Researcher: The target is a bacterial aspartyl protease: MKMGRTTEKVKIANFGDQLKAAEGIIKHSDIRTAEVEAIVDTGATYLCLPPEVIQRLGLVFHTEVVVATANGYVTRRLYLGAKAEIQGRSTLVTVMENDLKTPPLIGYILLEELDFVVDAKTKKIIPNPVHEGKWVADLY

The starting minibinder is: MKIKYKGYTIYFFPKKRTKELIVFILIPKRNSPAVIAFDLNDPKKTLIKKVKQFIDETIEKVENQ

The predicted pose of the binder on its target:
């Protein structure tokens, strides 16, 4: 049953390319980007993307992590260099590579950094209502 | 913050919620920058020293071979 699963549009850019464009080293049209519809999954830690999206973006391998599953432990790769945008808010994110069968996922770190919450009624992400629609970055 | 070191342009982006420092090193002869994450617990001067050491010991060795 797929009712109750919600997706959000995530725009992703290679932030290294954005920095090179700002330095005049490449044209803005050369910045590698992708757009995905990702499932909101607050049980996930990271923004999760399939391998072909990570390769298209040119993200940089960082490390491997072992994650626990119902069927044991699996190894997943983490990548750096992505700038992700949801509803006009953007931040640098660590990306975890998922398998080919898993759709993209929005984990809790990205939601918290962009100051979004999941609306309990609609299951959509919305700006944190405690902050009255203003983006409040964590200053700790 | 942006600094230059040995012809590399280096950008620093602190991520306080995750306690990480994300560092982009623009390498003149390569399309892709080096991107590394450090623990944000160290003082700023120590983190800059670690980045320069990474450049000297890792990036420079590859670029000069």

Where do they meet?

Modeller: The binder's strands cover a hydrophobic patch formed by target F15, G16, L19, V60, L80 and L92, with target K20, E23, E112 and E113 supplying charges nearby. All structures and binding outcomes here come from computation, not measurement. Each trial is compared with the template, the best design so far.

Researcher: Trial 1 is P14L/R17V. Binder P14 has no steady contact, while R17, in a loop, forms a salt bridge with target E112. Could this give a tighter hold?

Modeller: Yes, a tighter hold is predicted, and this becomes the template. L14 rests against target Y140, and V17 against target E112 and E113. The added nonpolar contact may outweigh the lost salt bridge, though neither edit is isolated.

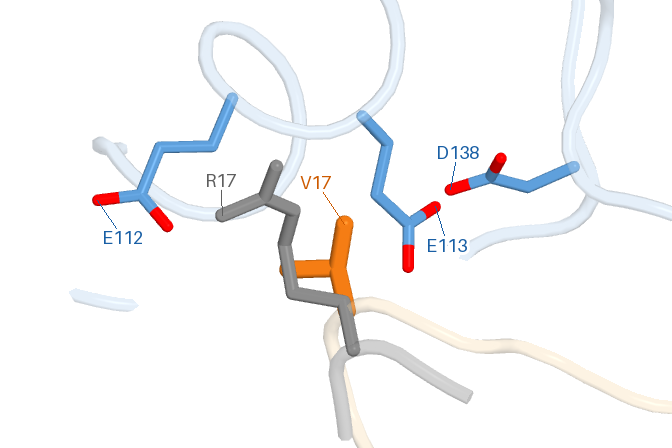
R17V beside target E112, E113 and D138, with the old side chain gray, the new one orange and target residues blue. Only one of the repeated predictions is pictured each time, with dashes for its possible hydrogen bonds; a bond that most other predictions lack is treated as absent in the text.

Researcher: In K16L/F24H/L26A/V35Y, binder K16 touches target D138 and Y140. On the strands, F24 covers target F15, G16, L19, G81 and L92; L26 meets target L19, K20 and E23; V35 meets target V60 and L80. Could this weaken the interaction?

Modeller: Yes, it likely weakens it greatly. No reliable pose emerges, perhaps because three hydrophobic contacts are disturbed at once.

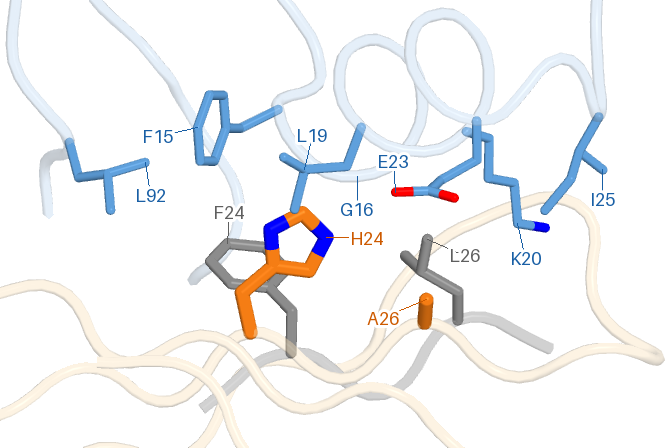
F24H/L26A overlaid on the template's pose, near target F15, L19, K20 and L92.

Researcher: K52S changes a binder helix residue with no steady target contact. How does binding change?

Modeller: Predicted binding stays about as is, so the template stands. S52 makes no steady contact either, which probably explains it.

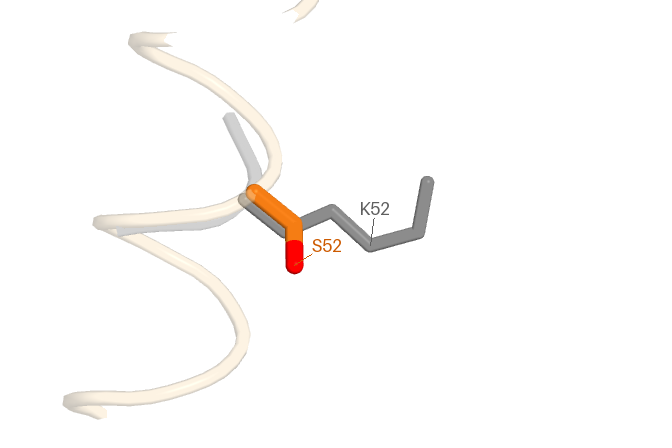
K52S, with no target residue close enough to draw.

Researcher: Next is R30K/P33A. The backbone of binder loop residue R30 hydrogen-bonds to target K20, and P33 sits against target G16. Verdict?

Modeller: Detrimental in the prediction, so it is dropped. K30 keeps the bond, A33 only grazes the target, and neighboring contacts rearrange. The looser fit may matter, but the cause is unclear.

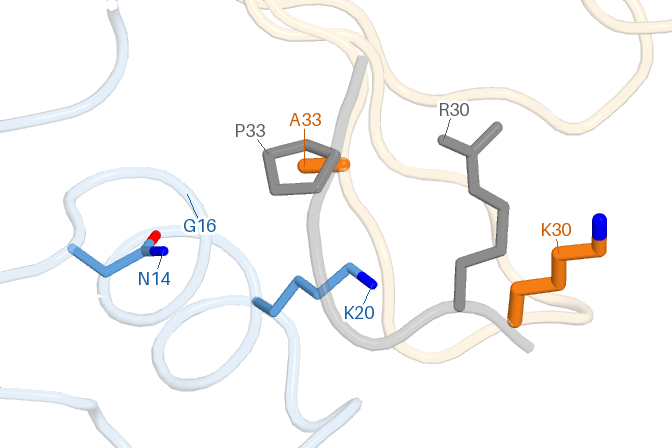
R30K/P33A with target N14, G16 and K20.

Researcher: In F13K/K15N/I22L/S32I, binder F13 touches target F15, L19, L92 and L139. K15 pairs with target E113 and bonds to target L92's backbone, I22 touches target L92, and S32 hydrogen-bonds to target R32 and G58. Could the hold tighten?

Modeller: No, a far looser hold is predicted, with no dependable pose. Placing a charge on the hydrophobic patch while removing a salt bridge plausibly contributes.

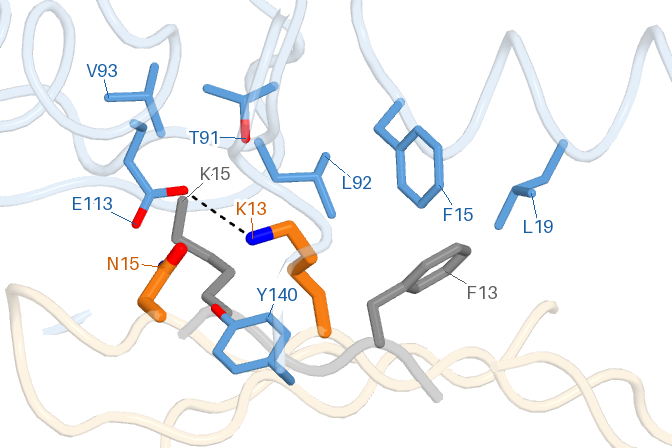
F13K/K15N with target F15, L19, L92 and E113.

Researcher: F24N alone replaces the binder ring lying over target F15, G16, L19, G81 and L92. Could it weaken the interaction?

Modeller: Yes, it likely weakens it severely, and the model cannot place the binder confidently. Small, polar asparagine presumably cannot cover that greasy surface as phenylalanine does.

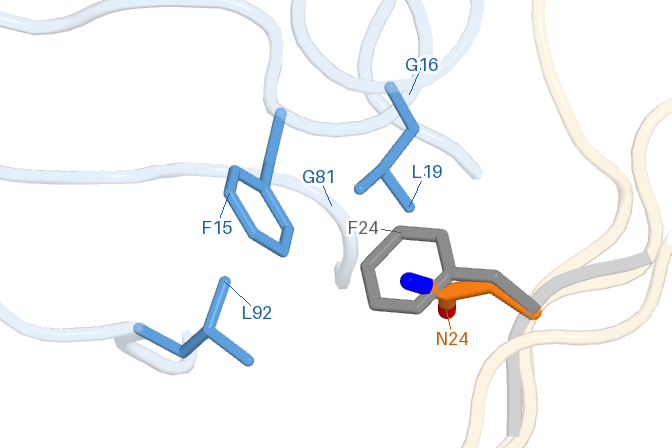
F24N overlaid on the template's pose, near target F15, G16, L19, G81 and L92.

Researcher: For V17R/I22L/S32A/I36S, binder V17 touches target E112 and E113, I22 touches target L92, S32 bonds to target R32 and G58, and I36 grazes target H62 and L80. What happens to binding?

Modeller: Predicted binding gets a boost, making this the template. The restored R17 meets target E113 and makes a backbone hydrogen bond with target D138. L22 still touches target L92, while A32 and S36 only skim the surface. Arginine may suit that acidic edge, but no edit can be credited alone.

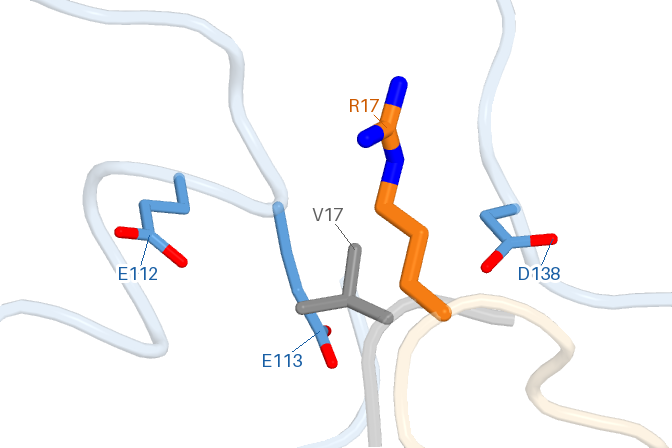
V17R with target E112, E113 and D138.

Researcher: Consider F13M/F24Y/P33N/V35N. Binder F13 and F24 share target F15, L19 and L92, P33 touches target G16 and K20, and V35 touches target V60 and L80. Verdict?

Modeller: Strongly detrimental, as modelled. Of the target residues, M13 loses L19 and L139, Y24 retains only F15 and L19, N33 loses K20, and N35 loses L80. Thinner, more polar coverage of the patch is the likely cause.

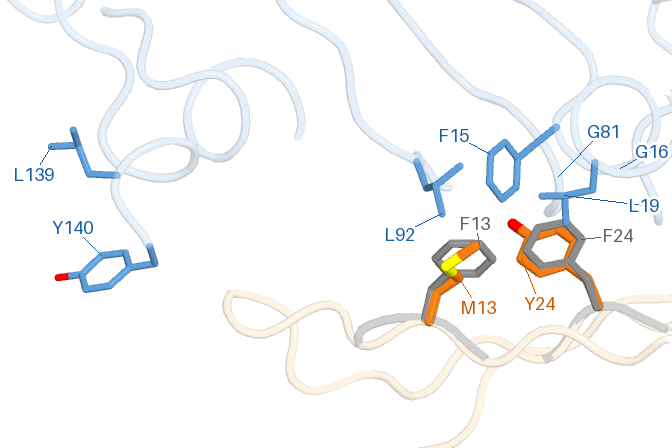
F13M/F24Y with target F15, L19, L92 and L139.

Researcher: F24H/S36K changes the binder's ring over the patch and a serine that brushes target H62 and L80. Could the hold tighten?

Modeller: No, a looser hold is predicted. H24 still reaches target F15 and L19 but loses target G16, G81 and L92, while K36 hardly engages. The smaller, more polar ring is the likelier culprit.

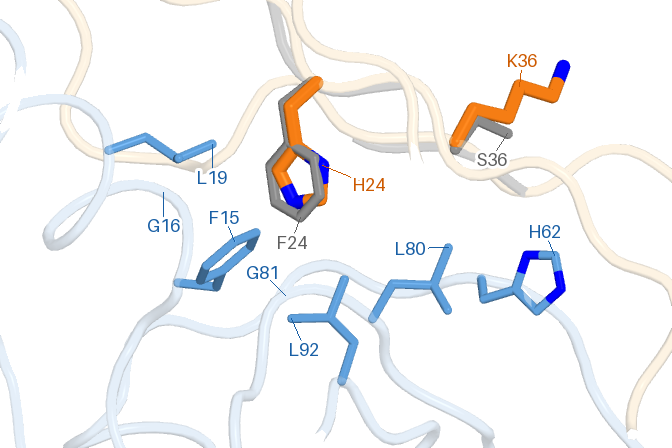
F24H/S36K with target F15, L19, H62, L80 and L92.

Researcher: In K16H/T18N/P28W/A32H, binder K16 has a backbone bond with target D138. The others make glancing contacts: T18 with target I109 and E113, P28 with target I25, and A32 around target K20. Could this weaken the interaction?

Modeller: Yes, it likely weakens it sharply, leaving no trustworthy pose. The old contacts hardly explain that, although bulky W28 and H32 might crowd the rim.

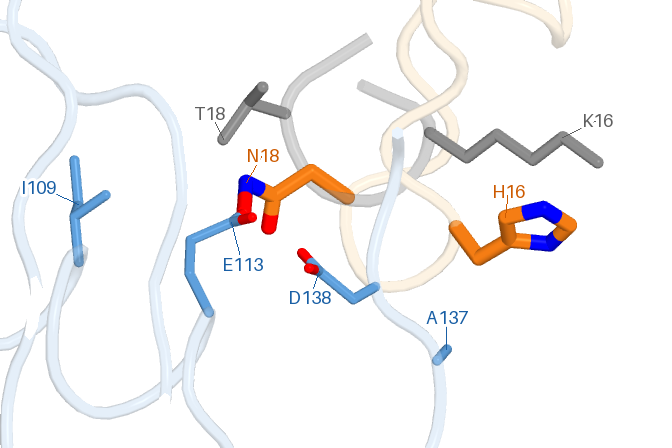
K16H/T18N with target I109, E113 and D138.

Researcher: For L14I/K16I/R17M/R30H, binder L14 touches target Y140 and bonds with it backbone to backbone. K16 and R17 have backbone bonds with target D138, and R30 with target K20. How does binding change?

Modeller: It leaves predicted binding much as is, and the template stays. I14 loses steady contact, but I16 meets target Y140, M17 meets target E112 and E113, and H30 keeps its bond. Gains may offset losses.

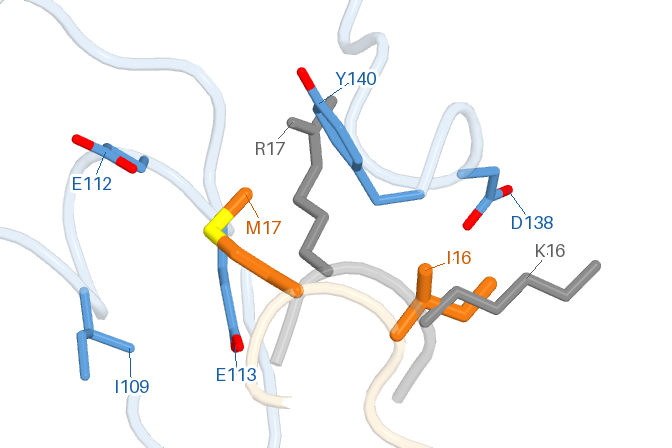
K16I/R17M with target E112, E113, D138 and Y140.

Researcher: Now R30K alone, at the binder position whose backbone bonds to target K20. Verdict?

Modeller: Neutral in the prediction, and not adopted. K30 keeps that bond, which needs no particular side chain.

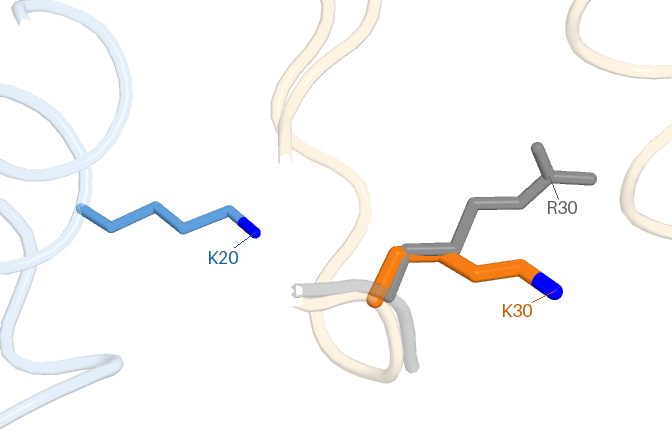
R30K with target K20.

Researcher: R30E reverses the charge at that same backbone contact. Could the hold tighten?

Modeller: No, the predicted hold stays similar, as the template stays in place. The bond to target K20 persists, and binder R17 gains a salt bridge with target E112. Charge at binder position 30 seems to matter little.

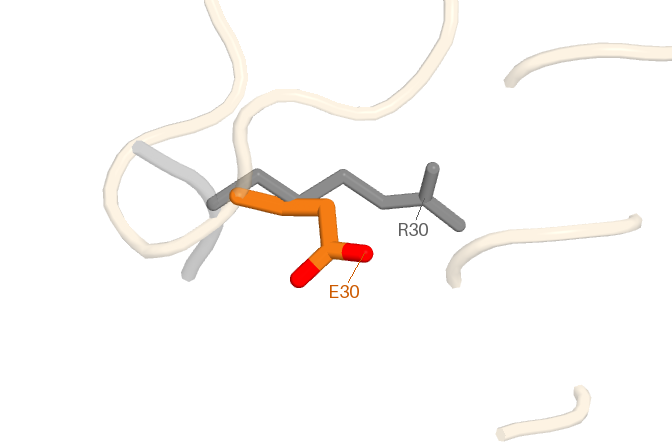
R30E, with no target residue near enough to show.

Researcher: F13Y/R30K alters that position again, plus the binder ring against target F15, L19, L92 and L139. Could it weaken the interaction?

Modeller: Unlikely; it should stay similar, so the template is unchanged. Y13 keeps the same partners and K30 keeps its bond, suggesting room for a hydroxyl at binder position 13.

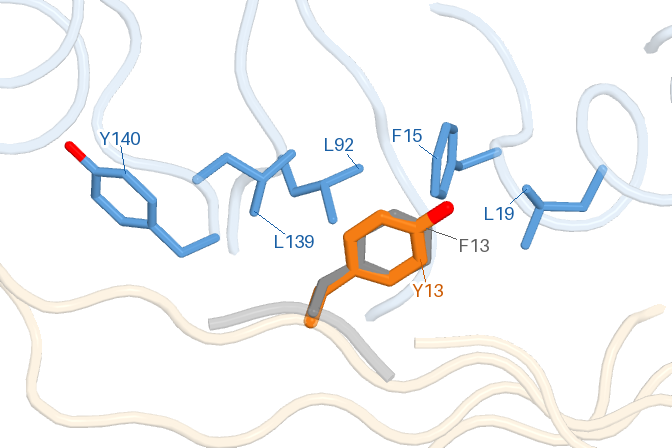
F13Y with target F15, L19, L92, L139 and Y140.

Researcher: In F12V/K15R/F24L/L26W, binder F12 grazes target Y140, K15 engages target L92 and E113, F24 covers the patch, and L26 touches target L19, K20, E23 and I25. What happens to binding?

Modeller: Predicted binding erodes badly, and no convincing pose appears. L24 is hydrophobic but lacks the flat ring, and W26 may be too large. Neither explanation is tested separately.

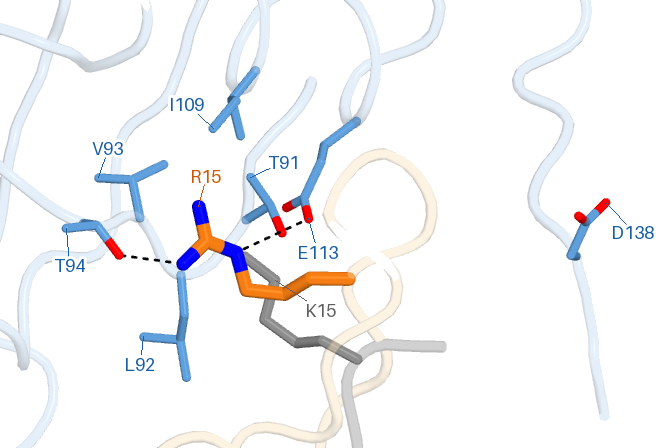
K15R with target T91, L92 and E113.

Researcher: P33A alone shrinks the binder strand residue touching target G16 and K20. Verdict?

Modeller: Beneficial in the prediction, and it becomes the template. A33 stays against target G16, while binder L22 gains target L80, P28 gains target I25, and R17 gains target E112. Removing proline may let the sheet settle closer. Yet P33A fared worse alongside R30K on an earlier template, and R30K alone was neutral, so the benefit probably depends on surrounding residues, perhaps binder A32.

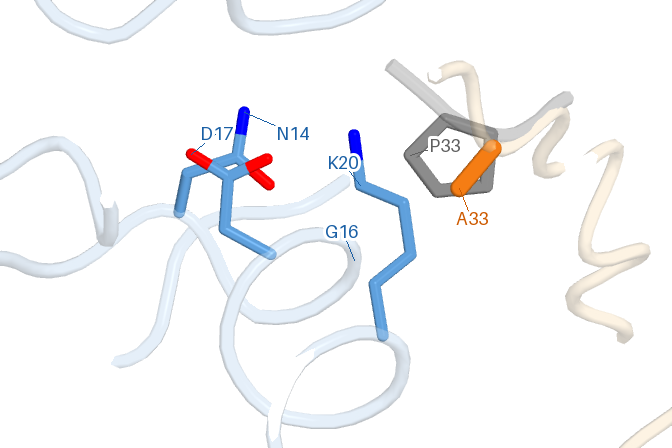
P33A with target N14, G16, D17 and K20.

Researcher: For L14W/F24N/P28Y/A37T, binder L14 touches target Y140, F24 covers the patch, P28 touches target I25, and A37 touches target L80. Could the hold tighten?

Modeller: No, a far looser hold is predicted, without a credible pose. F24N did this alone earlier and may be sufficient here.

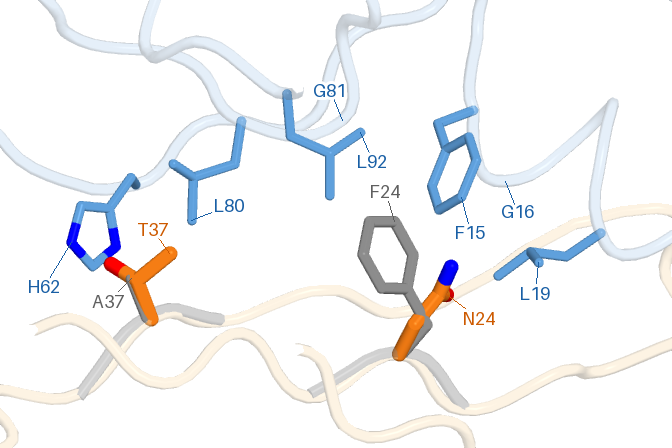
F24N/A37T overlaid on the template's pose, near target F15, L19, L80 and L92.

Researcher: Which design comes out best, and what does this target want?

Modeller: The best carries P14L/I22L/S32A/P33A/I36S and is predicted to bind far better than the start, with a confident interface. Its sequence is: MKIKYKGYTIYFFLKKRTKELLVFILIPKRNAAAVSAFDLNDPKKTLIKKVKQFIDETIEKVENQ

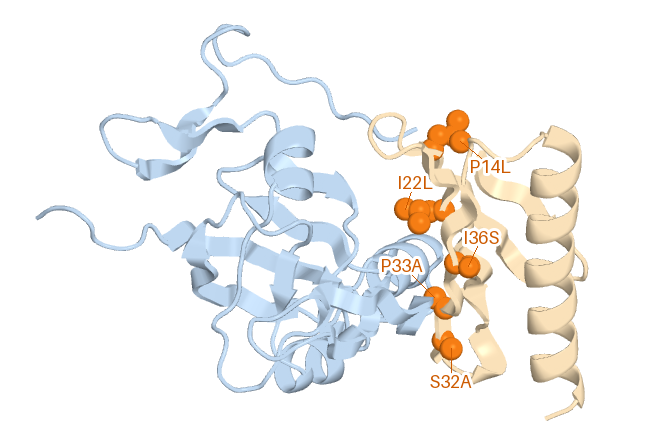
The final complex, with the target pale blue, the binder pale orange and side chains that differ from the start as orange spheres.

The predictions favor a hydrophobic sheet face over target F15, G16, L19 and L92. Binder position 24 wants phenylalanine: every variant replacing it fares worse, though only asparagine is tested alone. Binder position 13 accepts phenylalanine or tyrosine. Binder L22, L26, V35 and A37 extend the nonpolar face, and K15 pairs with target E113, but their individual importance is unresolved.

At the rim, the favored design has small alanines at binder positions 32 and 33, L14 against target Y140, and R17 by the acidic edge. Binder position 30 tolerates either charge, and position 52 appears unimportant. The predictions argue against polar replacements in the center of the patch and, less certainly, against bulky side chains at binder positions 26, 28 and 32.